# Designing a nanobody against ClpS

The target is the ATP-dependent Clp protease adaptor ClpS from a Bacteroidota bacterium.

Target sequence: MNADYINNPKMDEASSKRGGLNKFLILHNDDFHTFDYVVDALVEVCNHDSAQAEQCAYIAHYKGKCDIKKGRFDKLNVMKQELLEKELIVTIE

Starting nanobody, numbered sequentially along the chain: QVQLQESGGGLVQAGGSLRLSCAVSGSISSIYLIGWYRQAPGKQREFVASITSRGFTFYRDSVKGRFTISRDNAKNTVYLQMNSLKPEDTAVYYCNAGRGFGRDLDSPNAYWGQGTQVTVSS

Predicted structure:
Amino acid sequence: MNADYINNPKMDEASSKRGGLNKFLILHNDDFHTFDYVVDALVEVCNHDSAQAEQCAYIAHYKGKCDIKKGRFDKLNVMKQELLEKELIVTIE
Amino acid sequence: QVQLQESGGGLVQAGGSLRLSCAVSGSISSIYLIGWYRQAPGKQREFVASITSRGFTFYRDSVKGRFTISRDNAKNTVYLQMNSLKPEDTAVYYCNAGRGFGRDLDSPNAYWGQGTQVTVSS
Repeated sequence: MNADYINNPKMDEASSKRGGLNKFLILHNDDFHTFDYVVDALVEVCNHDSAQAEQCAYIAHYKGKCDIKKGRFDKLNVMKQELLEKELIVTIE
Repeated sequence: QVQLQESGGGLVQAGGSLRLSCAVSGSISSIYLIGWYRQAPGKQREFVASITSRGFTFYRDSVKGRFTISRDNAKNTVYLQMNSLKPEDTAVYYCNAGRGFGRDLDSPNAYWGQGTQVTVSS
């Protein structure tokens, strides 16, 4: 099961059709942080439960990046700024 | 400090099986990921399998279906069951434990065992 399934693509497809503005918050792998640090950041900032946060971190570790949230730019940008303050590498795409 | 002690390597005929063990001791409460890498002569160290503290597993494609990683939390030991072994599986197998999110194998967040030789004869 990959990170796209955590966000439930069927619901996200419907949102995309209505809004046309949905973006993805992407976590990128880095060589500076521990898994615990990354998992705690995702739980705290993105409101993931522990299992979801671990899966996202694990995917980013092995695949280089992981979609961690889908939504409108302005909502994702708040989360992005909080994660950047924690020195994580994140983008909105 | 985390210490890793591997065992279970040896010589086996192709098609045979081996079970590697990695006993983990020390400050293990912060270890998130435990796994196996291998290195054949003249090659770079390559990922084989890993298991998270919650039991999620990942495998190199070439060993999927033949190798199984598991853990026994009561013994703080991780196992690699290797079935249907092939000569190309011949390598030194290293247990790895880490807290690091990145793939830097030389990171101070990475702990390594001494390695155990697995030799698969034709």

All structures and binding outcomes here are computed predictions, not measurements.

## Candidate 1

Problem: Would ordering G98R give me a better predicted binder?

Solution: Yes, a far better one, which becomes the incumbent. The starting nanobody has no reliable placement on ClpS, but this one settles with Arg98, in its CDR3 loop, against target His61. The long side chain plausibly supplies a foothold that glycine cannot.

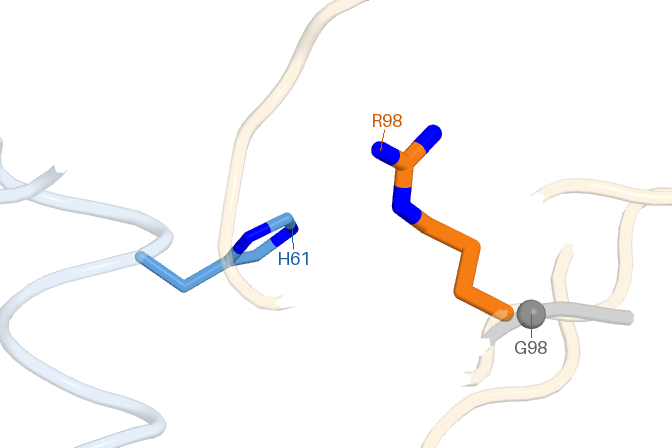
G98R beside target His61, with the old residue in gray, the new in orange and target residues in blue. The close-ups each come from a single predicted structure, whose polar contacts are dashed; the description keeps to bonds found in a majority of the models.

## Candidate 2

Problem: Does L33F+F101L favor or disfavor predicted binding?

Solution: It strongly disfavors binding. In the incumbent, Leu33 of CDR1 meets target Phe35, Tyr58, His61 and Tyr62, while Phe101 of CDR3 nestles in a pocket including target Leu27, Phe35, Val38, Ala57 and Ala60. The candidate has no convincing docked arrangement. Both positions stay hydrophobic, so shape probably matters at one or both.

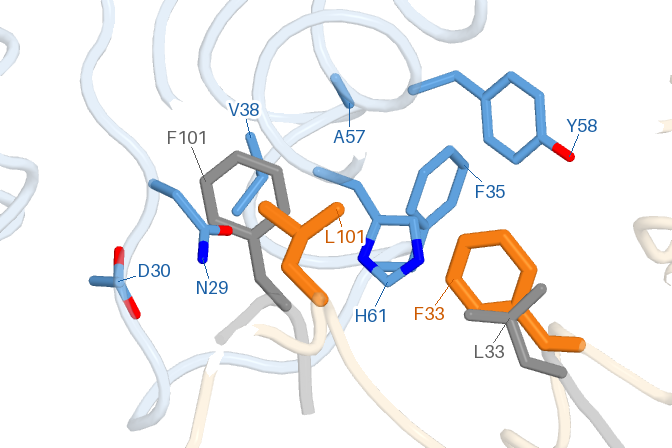
L33F+F101L with target Phe35, Val38, Ala57, Tyr58 and His61.

## Candidate 3

Problem: Would one expect L33F+G100T+F101Y to bind less well than the incumbent?

Solution: Yes, much weaker binding is expected. Again the nanobody cannot be placed reliably. Each replacement adds bulk near target Phe35, and tyrosine brings a hydroxyl to a largely hydrophobic pocket. Crowding is plausible, but no single replacement can be blamed.

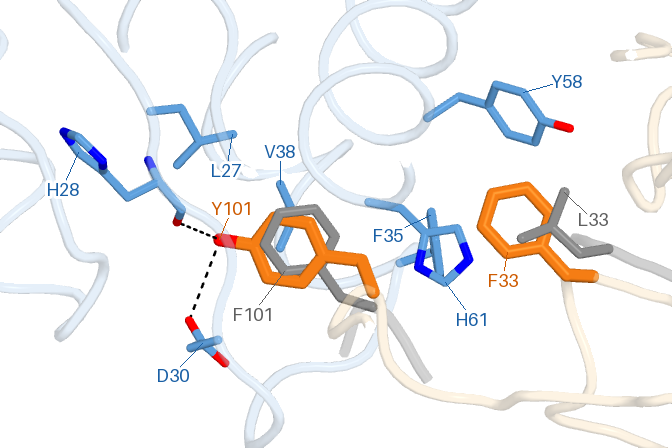
L33F and F101Y with target Leu27, Phe35, Val38 and Tyr58.

## Candidate 4

Problem: What does S50D+S53V do to modelled binding?

Solution: It strengthens it greatly, and both CDR2 replacements carry forward. Asp50 keeps serine's hydrogen bond to target Tyr62 and also rests against that residue. Val53 only grazes target Glu54 and Tyr58. A carboxylate may be a better partner for the tyrosine hydroxyl, though the replacements are not tested separately. The gain comes despite Leu33 leaving target Tyr62 and Arg98 leaving target His61.

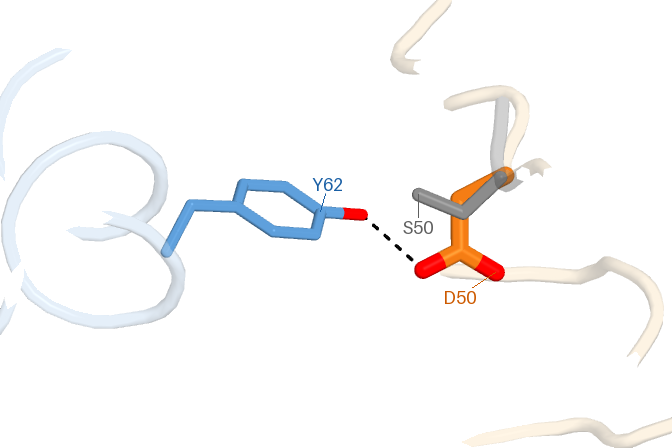
S50D beside target Tyr62.

## Candidate 5

Problem: Is predicted binding impaired by S30Y+T52N+D104K?

Solution: Not at all; it is enhanced, making this the incumbent. Asp104 only brushes target Asp31, whereas Lys104 lies against it and forms a backbone hydrogen bond. Tyr30 trades serine's hydrogen bond to target Asp36 for packing, and Asn52 keeps threonine's contact with target Tyr58.

Nearby, Arg98 reaches target Phe35, and Arg99 gains a salt bridge to target Asp36 as binder Tyr32 loses its hydrogen bond there. Swapping negative charge for positive beside an acidic loop may help, but the credit belongs to the set.

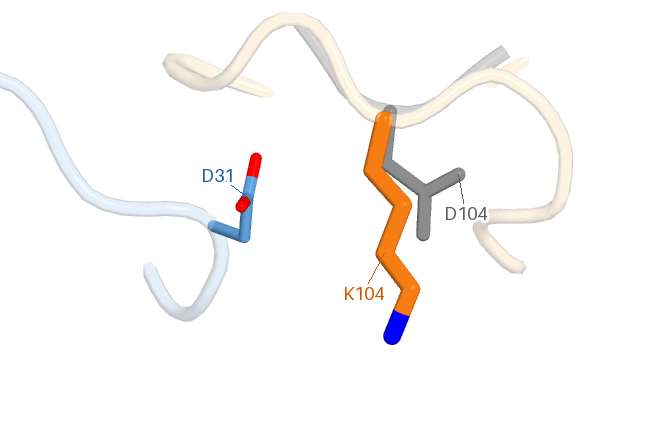
D104K beside target Asp31.

## Candidate 6

Problem: Relative to the incumbent, is Y32F+L33A+D50Y predicted to bind more tightly or more loosely?

Solution: Far more loosely, with no dependable bound structure. Position 32 loses its hydroxyl, alanine shortens the side chain meeting target Phe35, Tyr58 and His61, and a bulky ring replaces the carboxylate facing target Tyr62. Any of these could contribute.

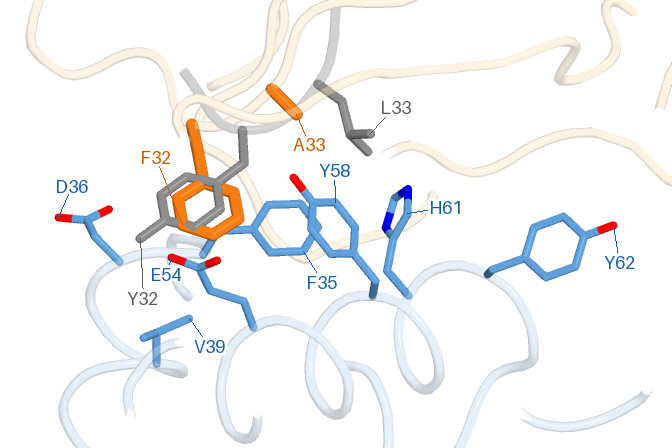
Y32F and L33A with target Phe35, Asp36, Tyr58 and His61.

## Candidate 7

Problem: Would ordering F101W+R103P give me a better predicted binder?

Solution: No, a far worse one. Trp101 still occupies the pocket, but Pro103 loses arginine's hydrogen bonds to target Asp31 and His61. Proline has neither a backbone NH nor a polar side chain to donate them. The larger ring at 101 may also fit less comfortably.

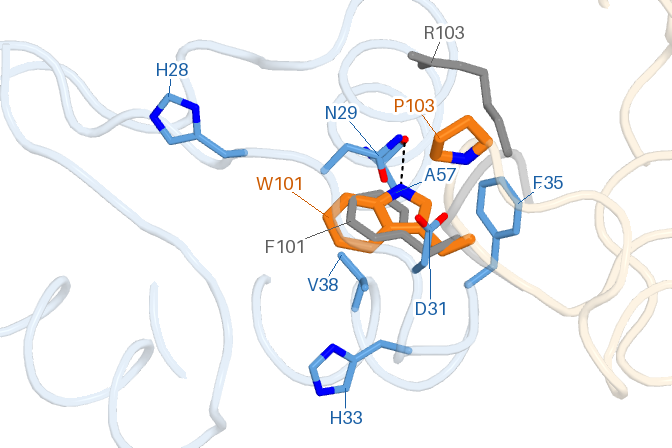
F101W+R103P with target Asp31, His33, Phe35, Val38 and Ala57.

## Candidate 8

Problem: Does L33N+R54P+G100D favor or disfavor modelled binding?

Solution: It strongly disfavors binding. Polar Asn33 only skims the aromatic patch that leucine covers, and Pro54 gives up arginine's salt bridge to target Glu54. Asp100 adds negative charge near the acidic loop without gaining a firm contact. The damage may be cumulative.

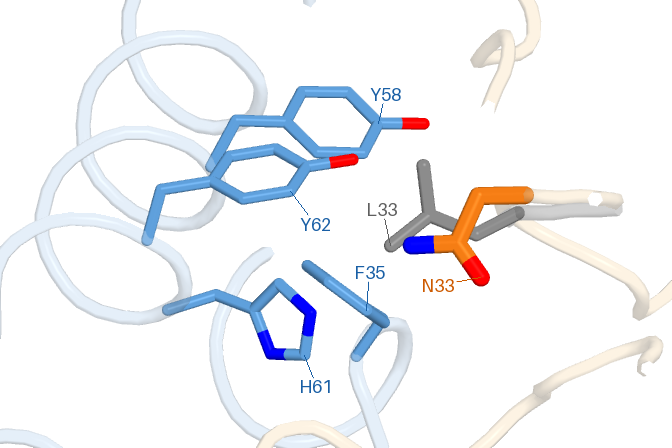
L33N with target Phe35, Tyr58, His61 and Tyr62.

## Candidate 9

Problem: Would one expect Y32L+G102T to bind less well than the incumbent?

Solution: Yes, much weaker binding is expected. Leu32 keeps target Phe35 and Asp36 but loses tyrosine's packing against target Val39, Glu54 and Tyr58. Thr102 finds new hydrogen bonds, yet glycine's backbone bond to target Asp30 disappears, as do those from binder Arg103 and Lys104 to target Asp31. A new salt bridge from Lys104 apparently cannot compensate.

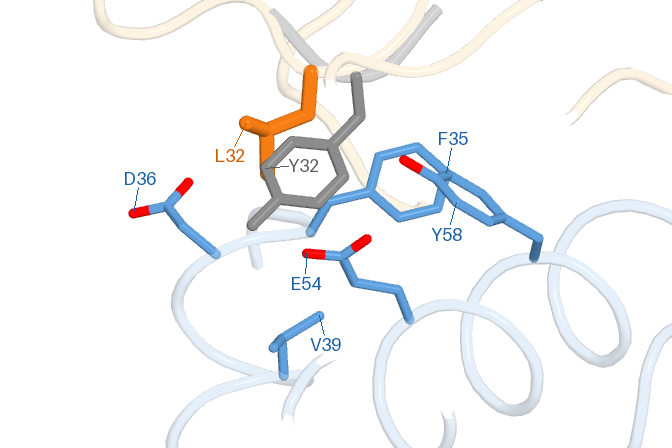
Y32L with target Phe35, Asp36, Val39, Glu54 and Tyr58.

## Candidate 10

Problem: What does R98S do to predicted binding?

Solution: It weakens it. Arg98 leans on target Phe35, while serine makes no lasting contact, and binder Tyr32 also slips off target Val39. This single replacement suggests that reach at position 98 matters, perhaps partly by supporting CDR1.

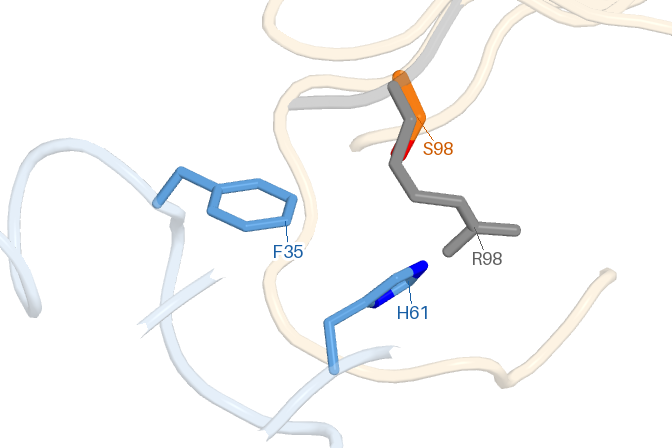
R98S with target Phe35 and His61.

## Candidate 11

Problem: Is modelled binding impaired by Y32I+R99W+F101I?

Solution: Yes, it is impaired. Ile32 covers less of the target than tyrosine, Trp99 keeps the backbone bond to target Phe35 but forfeits the salt bridge to Asp36, and Ile101 no longer reaches target Leu27 or Ala60. New contacts, including a hydrogen bond from binder Asn52 to target Tyr58, may soften the loss.

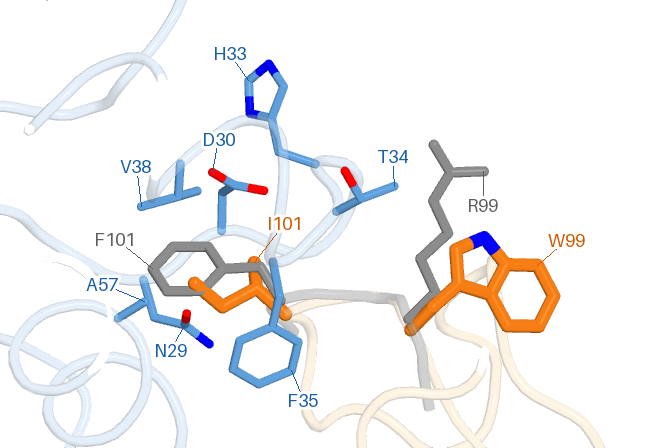
R99W and F101I with target Thr34, Phe35, Val38 and Ala57.

## Candidate 12

Problem: Relative to the incumbent, is Y32G+R103K a tighter or a looser predicted binder?

Solution: Much looser. Gly32 retains the backbone bond to target Tyr58 but none of the ring's packing. Lys103 preserves the charge and the backbone bond to target Asp31, yet lets go of target His61. Backbone bonds alone seem insufficient here.

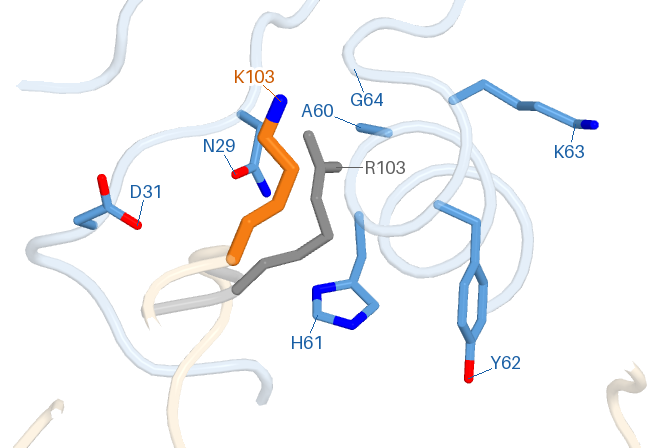
R103K with target Asp31, Ala60, His61 and Tyr62.

## Candidate 13

Problem: Would ordering Y30S+D50S+F101W give me a better predicted binder?

Solution: No, a far worse one. The restored serines hydrogen-bond to target Asp36 and Tyr62 but lose the packing there. Trp101 gains hydrogen bonds, while binder Tyr32, Arg98 and Arg99 each shed some packing. The larger ring might displace its neighbors, though the contacts do not clearly explain so large a drop.

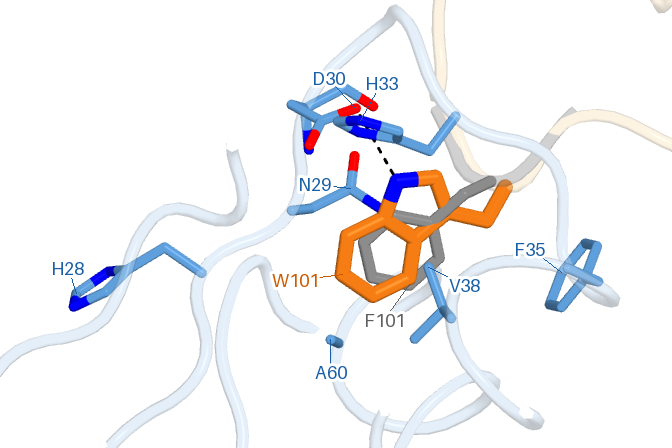
F101W with target His28, Asn29, Asp30, Phe35 and Val38.

## Candidate 14

Problem: Does R98T+R103F favor or disfavor predicted binding?

Solution: It strongly disfavors binding. Thr98, like serine earlier, loses touch with target Phe35. Phe103 still rests on target His61 but cannot donate arginine's hydrogen bond to that residue's backbone. Removing two positive charges near an acidic surface may add to the cost.

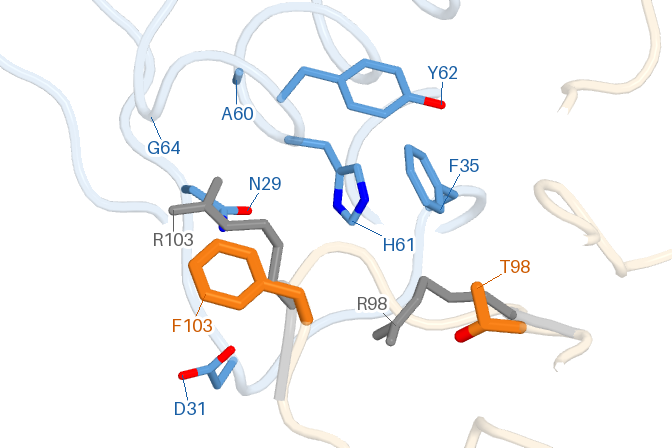
R98T+R103F with target Asp31, Phe35 and His61.

## Candidate 15

Problem: Would one expect R103P alone to bind less well than the incumbent?

Solution: Yes, weaker binding is expected. Proline touches target Asp31 but loses the hydrogen bond to it and all contact with target His61. The decline is smaller than in candidate 7, suggesting that tryptophan at 101 carries its own penalty there.

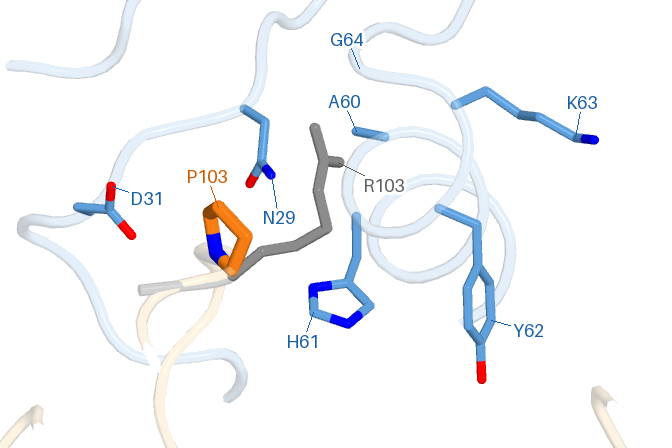
R103P with target Asp31, Ala60, His61 and Tyr62.

## Candidate 16

Problem: What does Y32R+G102E do to modelled binding?

Solution: It weakens it sharply, leaving no trustworthy complex. Arginine replaces a broadly packed ring with a flexible charged chain, and glutamate puts an acid where glycine bonds to target Asp30. Lost packing, repulsion and loop strain are all possible causes.

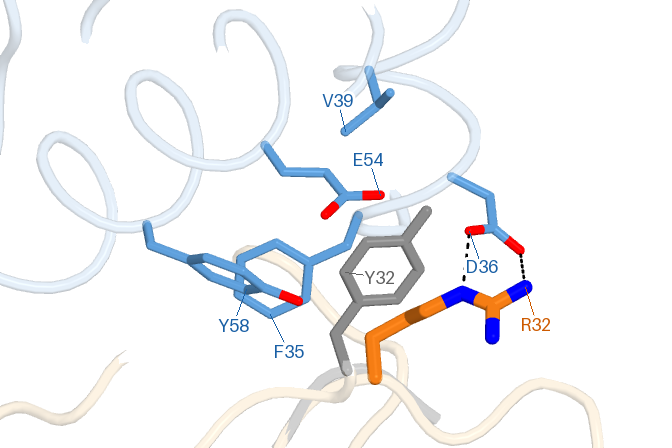
Y32R with target Phe35, Asp36, Val39, Glu54 and Tyr58.

## What ClpS wants from a binder

The best design is candidate 5, carrying S30Y+S50D+T52N+S53V+G98R+D104K. It has a confidently modelled interface and is predicted to bind far better than the start.

Final sequence: QVQLQESGGGLVQAGGSLRLSCAVSGSISYIYLIGWYRQAPGKQREFVADINVRGFTFYRDSVKGRFTISRDNAKNTVYLQMNSLKPEDTAVYYCNARRGFGRKLDSPNAYWGQGTQVTVSS

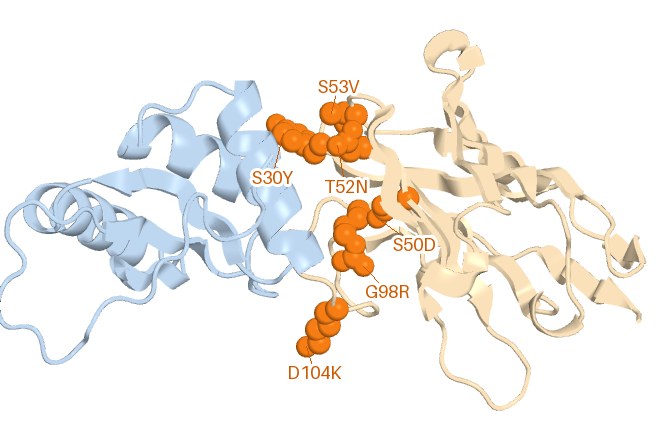
The final complex, with the target pale blue, the binder pale orange and side chains that differ from the start as orange spheres.

In CDR3, the predictions favor Phe101 in the hydrophobic pocket, flanked by glycines, with the surrounding backbone hydrogen-bonded to target Asp30, Asp31, His33 and Phe35. They also favor long, basic side chains: Arg98 on target Phe35, Arg99 at target Asp36, Arg103 at target His61 and Lys104 beside target Asp31. Only positions 98 and 103 are tested alone, so the other preferences are less certain.

In the other loops, they favor aromatic Tyr32 and aliphatic Leu33 against target Phe35 and Tyr58, Asp50 facing target Tyr62, and Arg54 paired with target Glu54.

The predictions argue against shortening Arg98 or putting proline at 103. Combinations that resize Phe101, replace Tyr32 or Leu33, or add side chains at 100 or 102 also consistently fare worse.